# Side-chain edits in a minibinder against a YdhG-like protein

The target, a YdhG-like domain-containing protein from *Acetobacterium bakii*: MDKKAIKFESIDEYINQFPNEIQEKLTQLRETIQSAAPQAQEKISYQMPTFYFHGNLVHFAAYKNHIGFYPTPAGIEKFHKQLTAYKHAKGSIQFPMDEPLPLDLIAEMVRARIVENERKASYKKNKE

The starting minibinder, 64 residues long: GAARSRRAEEILYLLLQTAEDDDDDDVEYVVFNYLLDAARDGEISSREAREIFRLFIRYRRRRR

Computed backbone of the complex, before any changes:
Amino acid sequence: MDKKAIKFESIDEYINQFPNEIQEKLTQLRETIQSAAPQAQEKISYQMPTFYFHGNLVHFAAYKNHIGFYPTPAGIEKFHKQLTAYKHAKGSIQFPMDEPLPLDLIAEMVRARIVENERKASYKKNKE
Amino acid sequence: GAARSRRAEEILYLLLQTAEDDDDDDVEYVVFNYLLDAARDGEISSREAREIFRLFIRYRRRRR
Repeated sequence: MDKKAIKFESIDEYINQFPNEIQEKLTQLRETIQSAAPQAQEKISYQMPTFYFHGNLVHFAAYKNHIGFYPTPAGIEKFHKQLTAYKHAKGSIQFPMDEPLPLDLIAEMVRARIVENERKASYKKNKE
Repeated sequence: GAARSRRAEEILYLLLQTAEDDDDDDVEYVVFNYLLDAARDGEISSREAREIFRLFIRYRRRRR
């Protein structure tokens, strides 16, 4: 007897739950992040796809009408001019499900997150 | 307060079940923004999002 998955163990499992067109969009997003952060590890945190590199890097999730992208408050603030076309808050951006993803912007945000996580890791090491 | 919807109860349950990664300084912002997005999409109300966040924070801090 198959139980409905309540807990996902991989990004593949997360993506597989959706219709094909949403899977394609999530796969585009995943591959863009992988290319921007080739050293990051994939995991699931709080039932969301997560990329990890010296700490959580970015998360994303699919909702009824949008994809939520969570690059941290600092990542949002740094790119606020490029995000005027999207609904966003301190730590989240909504990409409409019926529009193409801004893949180049997403890659820039991920790369900025890498730099920030490396800087924080270096700072913690020097304080010890 | 107001009774939570079935969707809100499901989200709370999953968040509490998976709150095992508690060493990351950014966990609370991630959960906050996840709930905010769910409210913006209409899956839960803004009131429910705030209540779930408070319960999550209380739960997490009791473990620390």

The site spans the target's lysine-rich N-terminal segment and a group of strands and loops that includes Tyr46, Gln47, Tyr63, His66, Tyr70 and Ser92. All structures and outcomes here come from computer prediction, and none from an assay.

Each variant is built from, and compared with, the best design so far, called the incumbent. The first incumbent is the starting design, which has no reliably predicted position on the target. Edits are always to the binder.

## Leu14Tyr/Leu36Phe

Replacing a leucine in each of the first two helices with an aromatic residue is computed to be neutral. The rings offer broader surfaces for packing, but the binder still cannot be placed with confidence, and neither edit is kept.

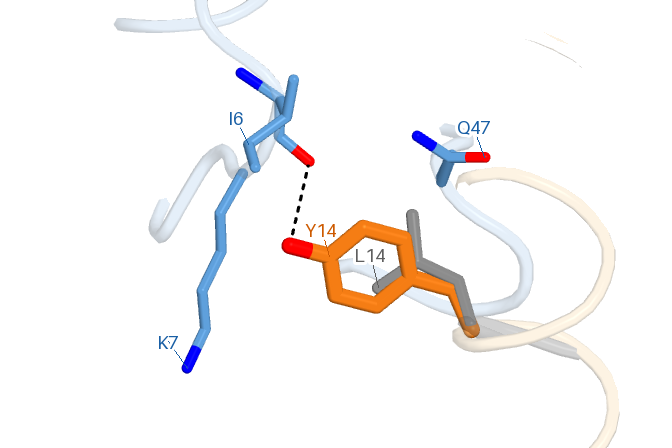
Leu14Tyr with target Ile6, Lys7 and Gln47, the old binder overlaid on the new pose; in close-ups the old side chain is gray, the new one orange and the target blue. Dashes in these pictures mark polar contacts in a single prediction; the discussion ignores those that don't recur across predictions.

## Tyr29Asp

This edit in helix 2 is computed to make no real difference. A large aromatic side chain gives way to a short acidic one, which finds no consistent partner on the target. The incumbent retains Tyr29.

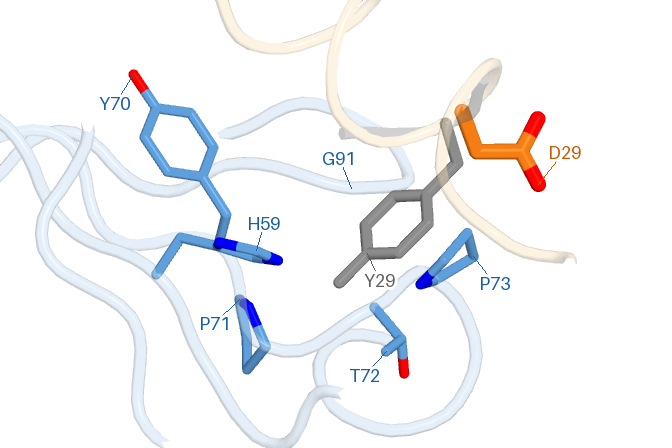
Tyr29Asp with target His59, Tyr70, Thr72 and Pro73.

## Asp24Gln/Val31Met

The pair is computed to be neutral. Gln24, in the loop between the first two helices, rests against target Gly55, while the flexible Met31 of helix 2 meets the ring of target Tyr46. These contacts bring no overall gain, and both edits are dropped.

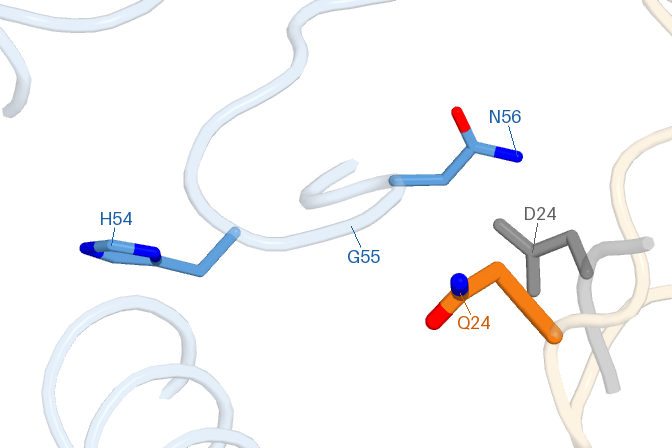
Asp24Gln with target His54, Gly55 and Asn56.

## Asp21Thr/Asp24His

Removing two negative charges from that loop is computed to leave matters about level. His24 lies against target Asn56, and Thr21 has no lasting contact with the target. Both aspartates stay.

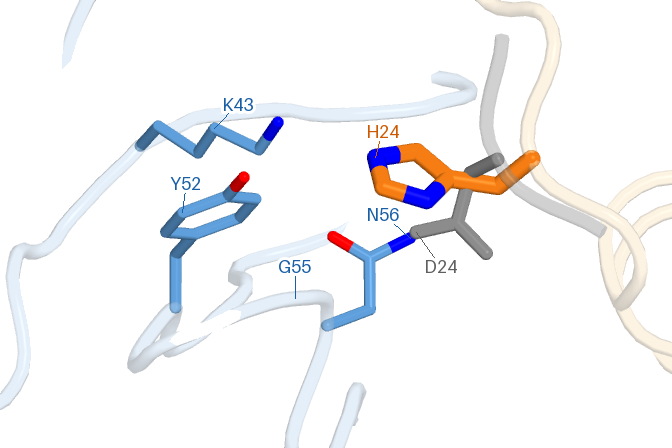
Asp24His with target Lys43, Tyr52, Gly55 and Asn56.

## Thr18Ser/Asp37Pro

This variant is computed to be unfavorable and is discarded. Neither it nor the incumbent has a dependable pose, so contacts cannot explain the result. Ser18 removes a methyl group from helix 1, whereas Pro37 removes a backbone hydrogen-bond donor from helix 2. The proline is the likelier culprit on chemical grounds, though the pairing cannot establish that.

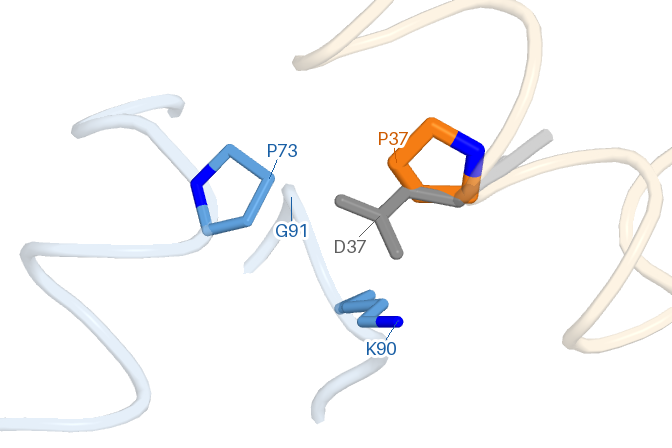
Asp37Pro with target Pro73, Lys90 and Gly91, the old binder overlaid on the new pose.

## Tyr29Met/Asp41Gly

Together these helix 2 edits are computed to be neutral. One trades a ring for a flexible nonpolar chain, and the other removes an acidic side chain entirely. The binder's placement remains uncertain, and neither is adopted.

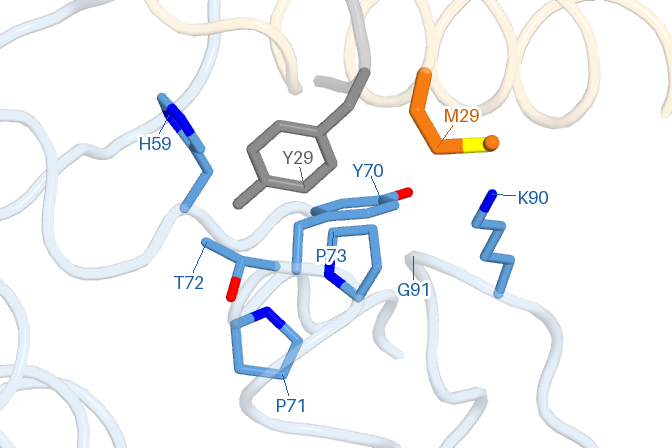
Tyr29Met with target His59, Tyr70, Pro73 and Lys90.

## Leu36Met/Arg40His

The computed effect of this helix 2 pair is negligible. His40 forms a hydrogen bond with the amide of target Gln94, while Met36 makes no persistent target contact. The histidine's bond yields no net advantage, so the incumbent stands.

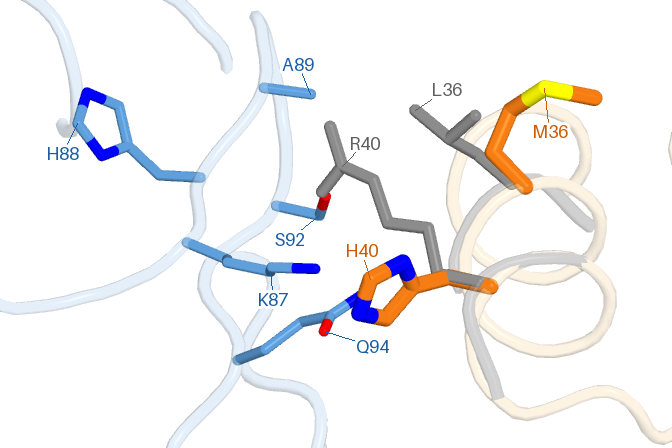
Leu36Met and Arg40His with target Lys87, His88, Ser92 and Gln94.

## Ala38Gly/Arg40Met

These edits, late in helix 2, are computed to be neutral. Gly38 only grazes target Tyr63, and Met40 has a similarly faint contact with target Gln94. Neither offers much packing, and neither is carried forward.

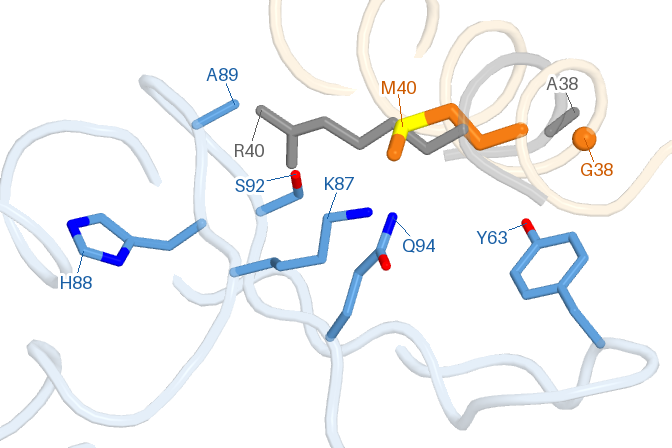
Ala38Gly and Arg40Met with target Tyr63, His88, Ser92 and Gln94.

## Asp21Glu/Arg40Ala

Lengthening a loop acid and trimming the helix 2 arginine to a methyl group is computed to change little. Neither Glu21 nor Ala40 engages the target consistently. The incumbent is unchanged.

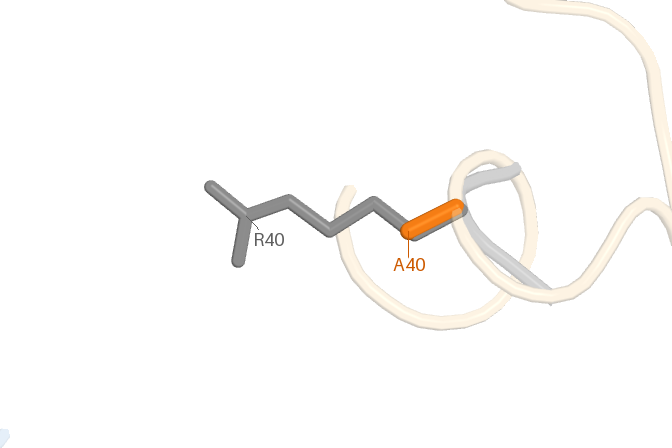
Arg40Ala, the old binder overlaid on the new pose, with no target residue near enough to draw.

## Tyr29His/Asp41Leu

The combination is computed to be unfavorable. Helix 2 receives a smaller, more polar ring at position 29 and a nonpolar branch in place of the charge at 41. With no trustworthy pose before or after, the loss cannot be traced to a contact or to either edit. Both are discarded.

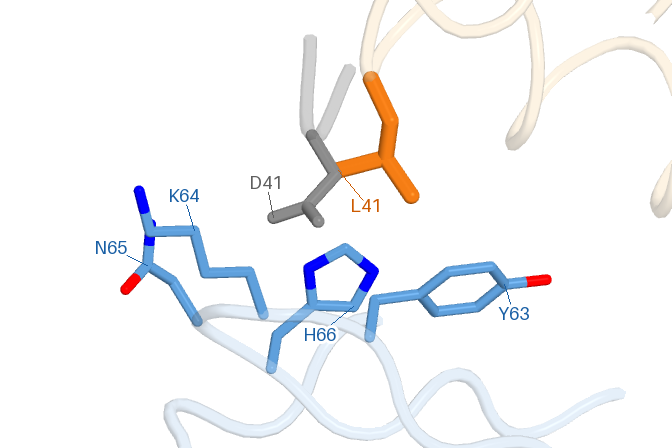
Asp41Leu with target Tyr63, Lys64, Asn65 and His66.

## Leu14Tyr/Glu43Gln

This pair is computed to be favorable and becomes the incumbent. The binder now has a defined pose, in which Tyr14 on helix 1 lies against target Ile6, Lys7 and Gln47. Its broad ring can plausibly cover the nonpolar parts of all three. Gln43, now uncharged in the loop after helix 2, just brushes target Tyr63.

Tyr14 has the more extensive contacts, but it brought no gain when paired with Leu36Phe, so the credit belongs to the combination.

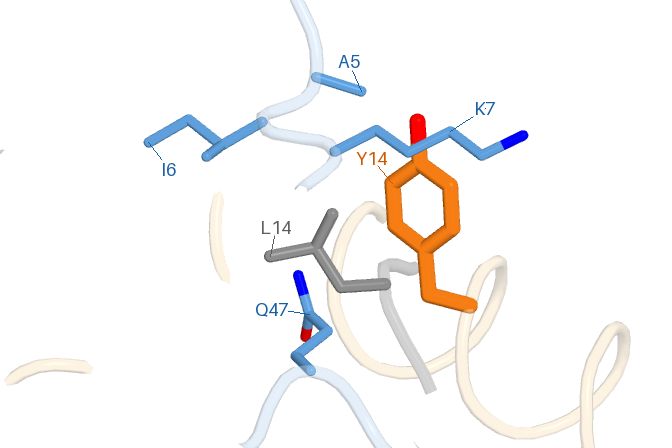
Leu14Tyr with target Ala5, Ile6, Lys7 and Gln47.

## Tyr34Met/Asp41Trp

Changing these two helix 2 residues is computed to be unfavorable. In the incumbent, Tyr34 hydrogen-bonds to target Gln47 and rests on target Met48. Asp41 sits against target Tyr63 and Lys64, with hydrogen bonds to the lysine that involve the backbone of each partner.

The variant loses its defined pose and is dropped. Methionine lacks the tyrosine's ring and hydroxyl, and tryptophan puts bulk where an acid lay beside a lysine. Either change could be responsible.

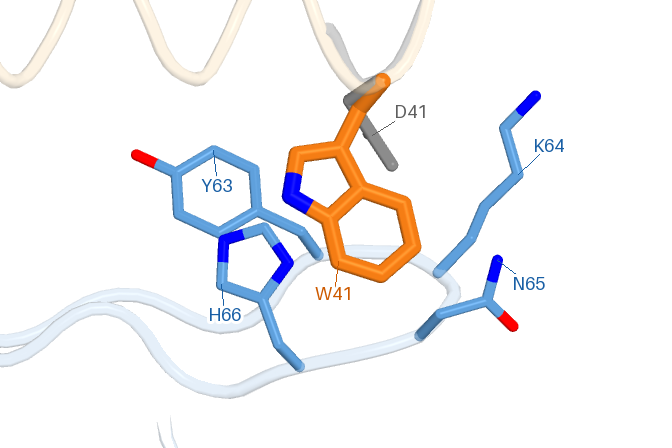
Asp41Trp with target Tyr63, Lys64 and His66, the variant overlaid on the incumbent's pose.

## Asp37Pro

On its own, this edit is computed to be strongly unfavorable. Asp37 lies against target Tyr63 and hydrogen-bonds to target His66, Tyr70 and Gln94, whereas the proline variant cannot be docked reliably. Beyond giving up those bonds, proline probably distorts helix 2, displacing neighboring side chains that also meet the target. The edit is not kept.

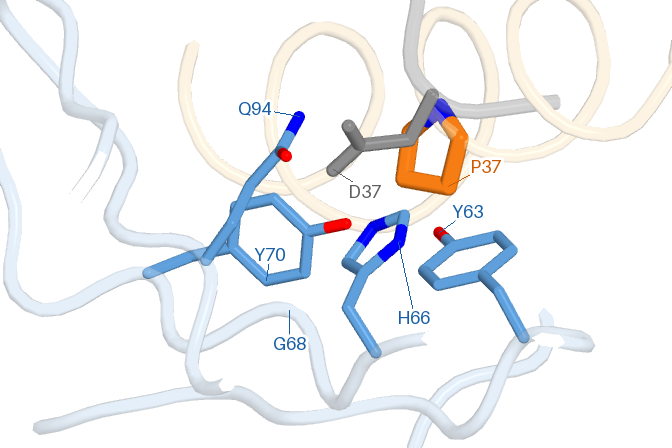
Asp37Pro with target Tyr63, His66, Tyr70 and Gln94, the variant overlaid on the incumbent's pose.

## Glu10Met

A methionine at this helix 1 position is computed to be neutral. Glu10 contacts target Ala5, and Met10 instead reaches target Ile6, a reasonable nonpolar partner. Elsewhere, binder Tyr34 loses its hydrogen bond to target Gln47. The changes may offset each other, and Glu10 stays.

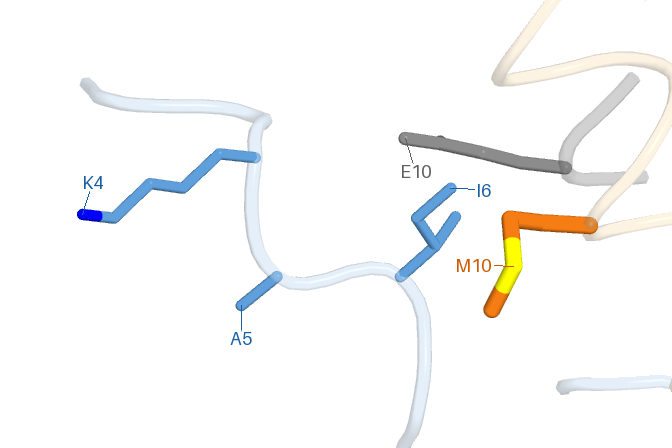
Glu10Met with target Lys4, Ala5 and Ile6.

## Tyr14Gln

The computed result is essentially no change. Gln14 preserves the contact with target Gln47 but gives up those that tyrosine makes with target Ile6 and Lys7. This suggests that an aromatic ring is not required here and that those two contacts contribute little. Tyr14 remains in the incumbent.

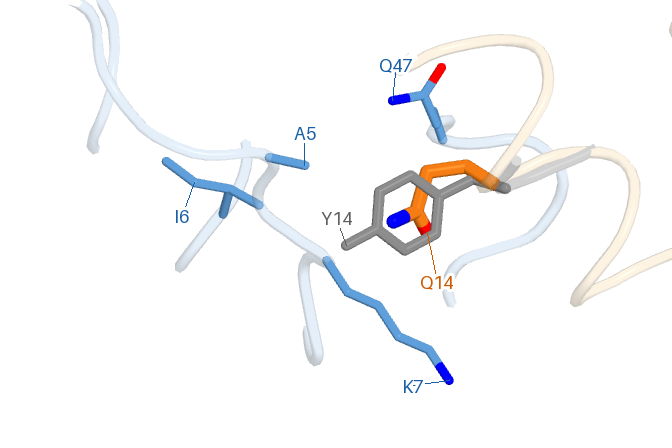
Tyr14Gln with target Ala5, Ile6, Lys7 and Gln47.

## Asn33Glu/Asp37Pro

This helix 2 pair is computed to be unfavorable by a wide margin. Asn33 fits against target Tyr70, Gly91 and Ser92 and hydrogen-bonds to the serine. One turn along, Asp37 bonds to target His66, Tyr70 and Gln94. The variant has no dependable pose and is discarded. Since Pro37 alone causes a large loss, little can be concluded about the longer, charged Glu33.

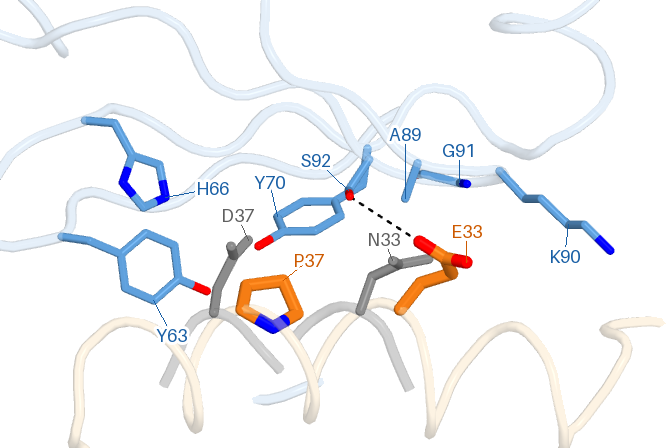
Asn33Glu and Asp37Pro with target Tyr63, His66, Tyr70 and Ser92.

## Ala38Leu

Enlarging this helix 2 side chain is computed to be strongly favorable, and the variant becomes the incumbent. Its direct contacts do not explain the gain, since leucine, like alanine, only skims target Tyr63.

The differences lie elsewhere. The backbone of binder Ile11 gains a hydrogen bond to target Gln47, and binder Tyr34 now nestles against that glutamine. Binder Asp22 and Asp37 lose their hydrogen bonds to target Asn56 and Gln94, respectively, and binder Asn33 leaves target Gly91. Leucine may improve the binder's internal packing or shift how its helices sit on the target, but this is an inference.

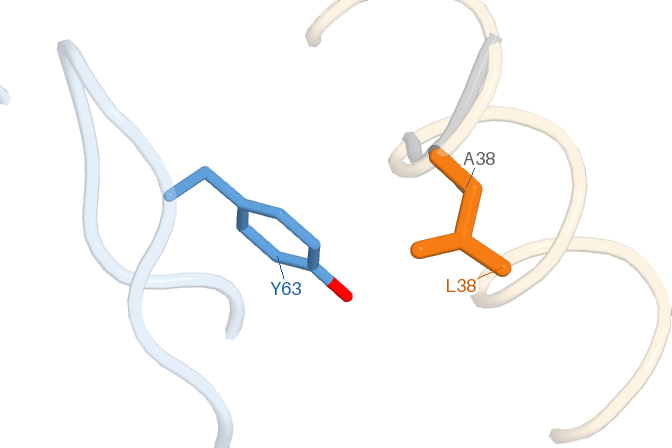
Ala38Leu with target Tyr63.

## Asn33Leu

Swapping the amide for a nonpolar group of similar size is computed to be unfavorable. Leu33 keeps the contacts with target Tyr70 and Ser92 and adds one with target Gly91, but its side chain cannot hydrogen-bond to the serine. Other hydrogen bonds disappear too: the binder's Ile11 backbone to target Gln47, binder Tyr29 to target Lys90, and binder Asp37 to target His66.

The asparagine probably suits these hydroxyl-bearing neighbors and helps position helix 2, a role that added packing does not replace. It is retained.

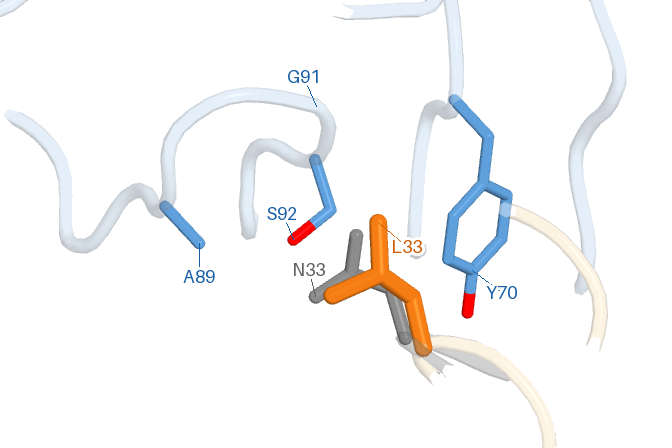
Asn33Leu with target Tyr70, Ala89, Gly91 and Ser92.

## Thr18Ser/Asp37Met

The two edits are computed to be favorable, and both are kept. On helix 1, Thr18 has only a glancing contact with target Tyr46. The smaller Ser18 settles against target Ser45 and Tyr46 and hydrogen-bonds to the tyrosine's backbone, perhaps because losing a methyl group allows a closer approach.

On helix 2, Met37 gives up the aspartate's hydrogen bonds to target His66 and Tyr70 and lies against the rings of target Tyr63 and His66. Those bonds are therefore dispensable in this combination, which supports helix distortion as the trouble with proline.

Binder Arg6 gains contact with target Lys4, and binder Arg7 with target Lys3 and Ala5. Meanwhile, binder Tyr14 leaves target Ile6, binder Asp26 leaves target Thr72, and the binder's Ile11 backbone loses its bond to target Gln47. Neither edit is tested alone, so their shares of the gain are unknown.

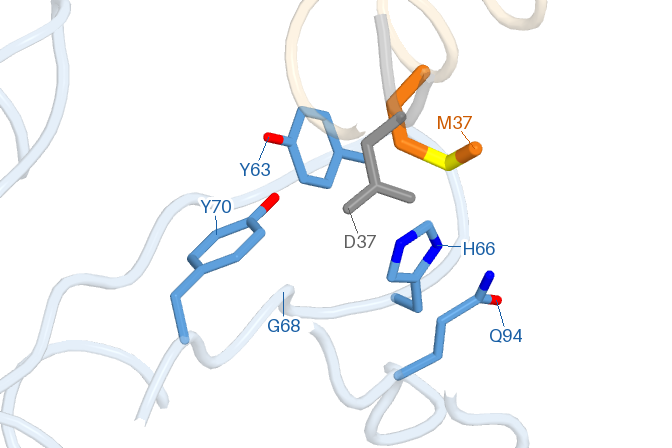
Asp37Met with target Tyr63, His66, Tyr70 and Gln94.

## The best design

The best design overall carries Leu14Tyr/Thr18Ser/Asp37Met/Ala38Leu/Glu43Gln. It is computed to be far more favorable than the start, with a confidently predicted interface.

Its sequence: GAARSRRAEEILYYLLQSAEDDDDDDVEYVVFNYLLMLARDGQISSREAREIFRLFIRYRRRRR

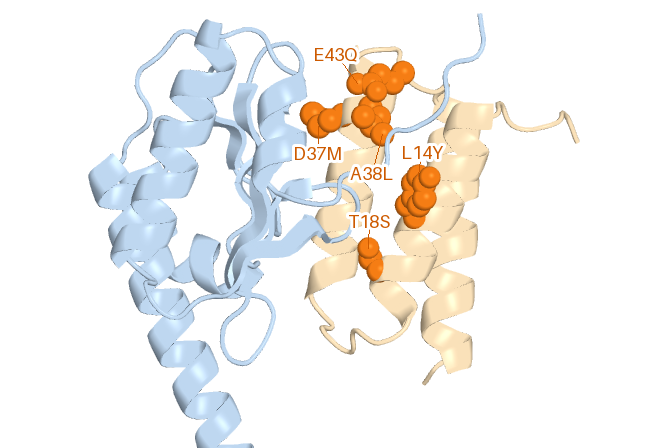
The whole final complex, with the target pale blue, the binder pale orange and the side chains that differ from the start as orange spheres.

## What this target wants from a binder

The predictions favor an intact helix 2 with nonpolar and polar groups along its contact face. Binder Val30 and Tyr34 cover target Met48 and its neighbors, while Met37 lies against target Tyr63 and His66. Position 33 favors asparagine, which hydrogen-bonds to target Tyr70 and Ser92. Leucine is strongly preferred to alanine at 38, despite minimal target contact. Polar contacts flank this patch, from binder Tyr29 to target Lys90, binder Arg40 to target His66, and binder Asp41 to the backbone of target Lys64.

Target Tyr46 is a second focus. Binder Leu15, Val27, Val31 and Phe56 give it nonpolar surroundings, and the small Ser18 reaches its backbone. In the binder's loop, Asp22 and Asp24 hydrogen-bond to target Asn56. These roles rest on the modelled contacts, without single edits to test them. Helix 1 appears more tolerant toward the target's N-terminal segment, accepting glutamate or methionine at 10 and tyrosine or glutamine at 14.

The predictions argue most clearly against proline at binder position 37, and also against leucine at 33. Large nonpolar residues at 41 call for caution, although both unfavorable variants containing one also carry a second edit.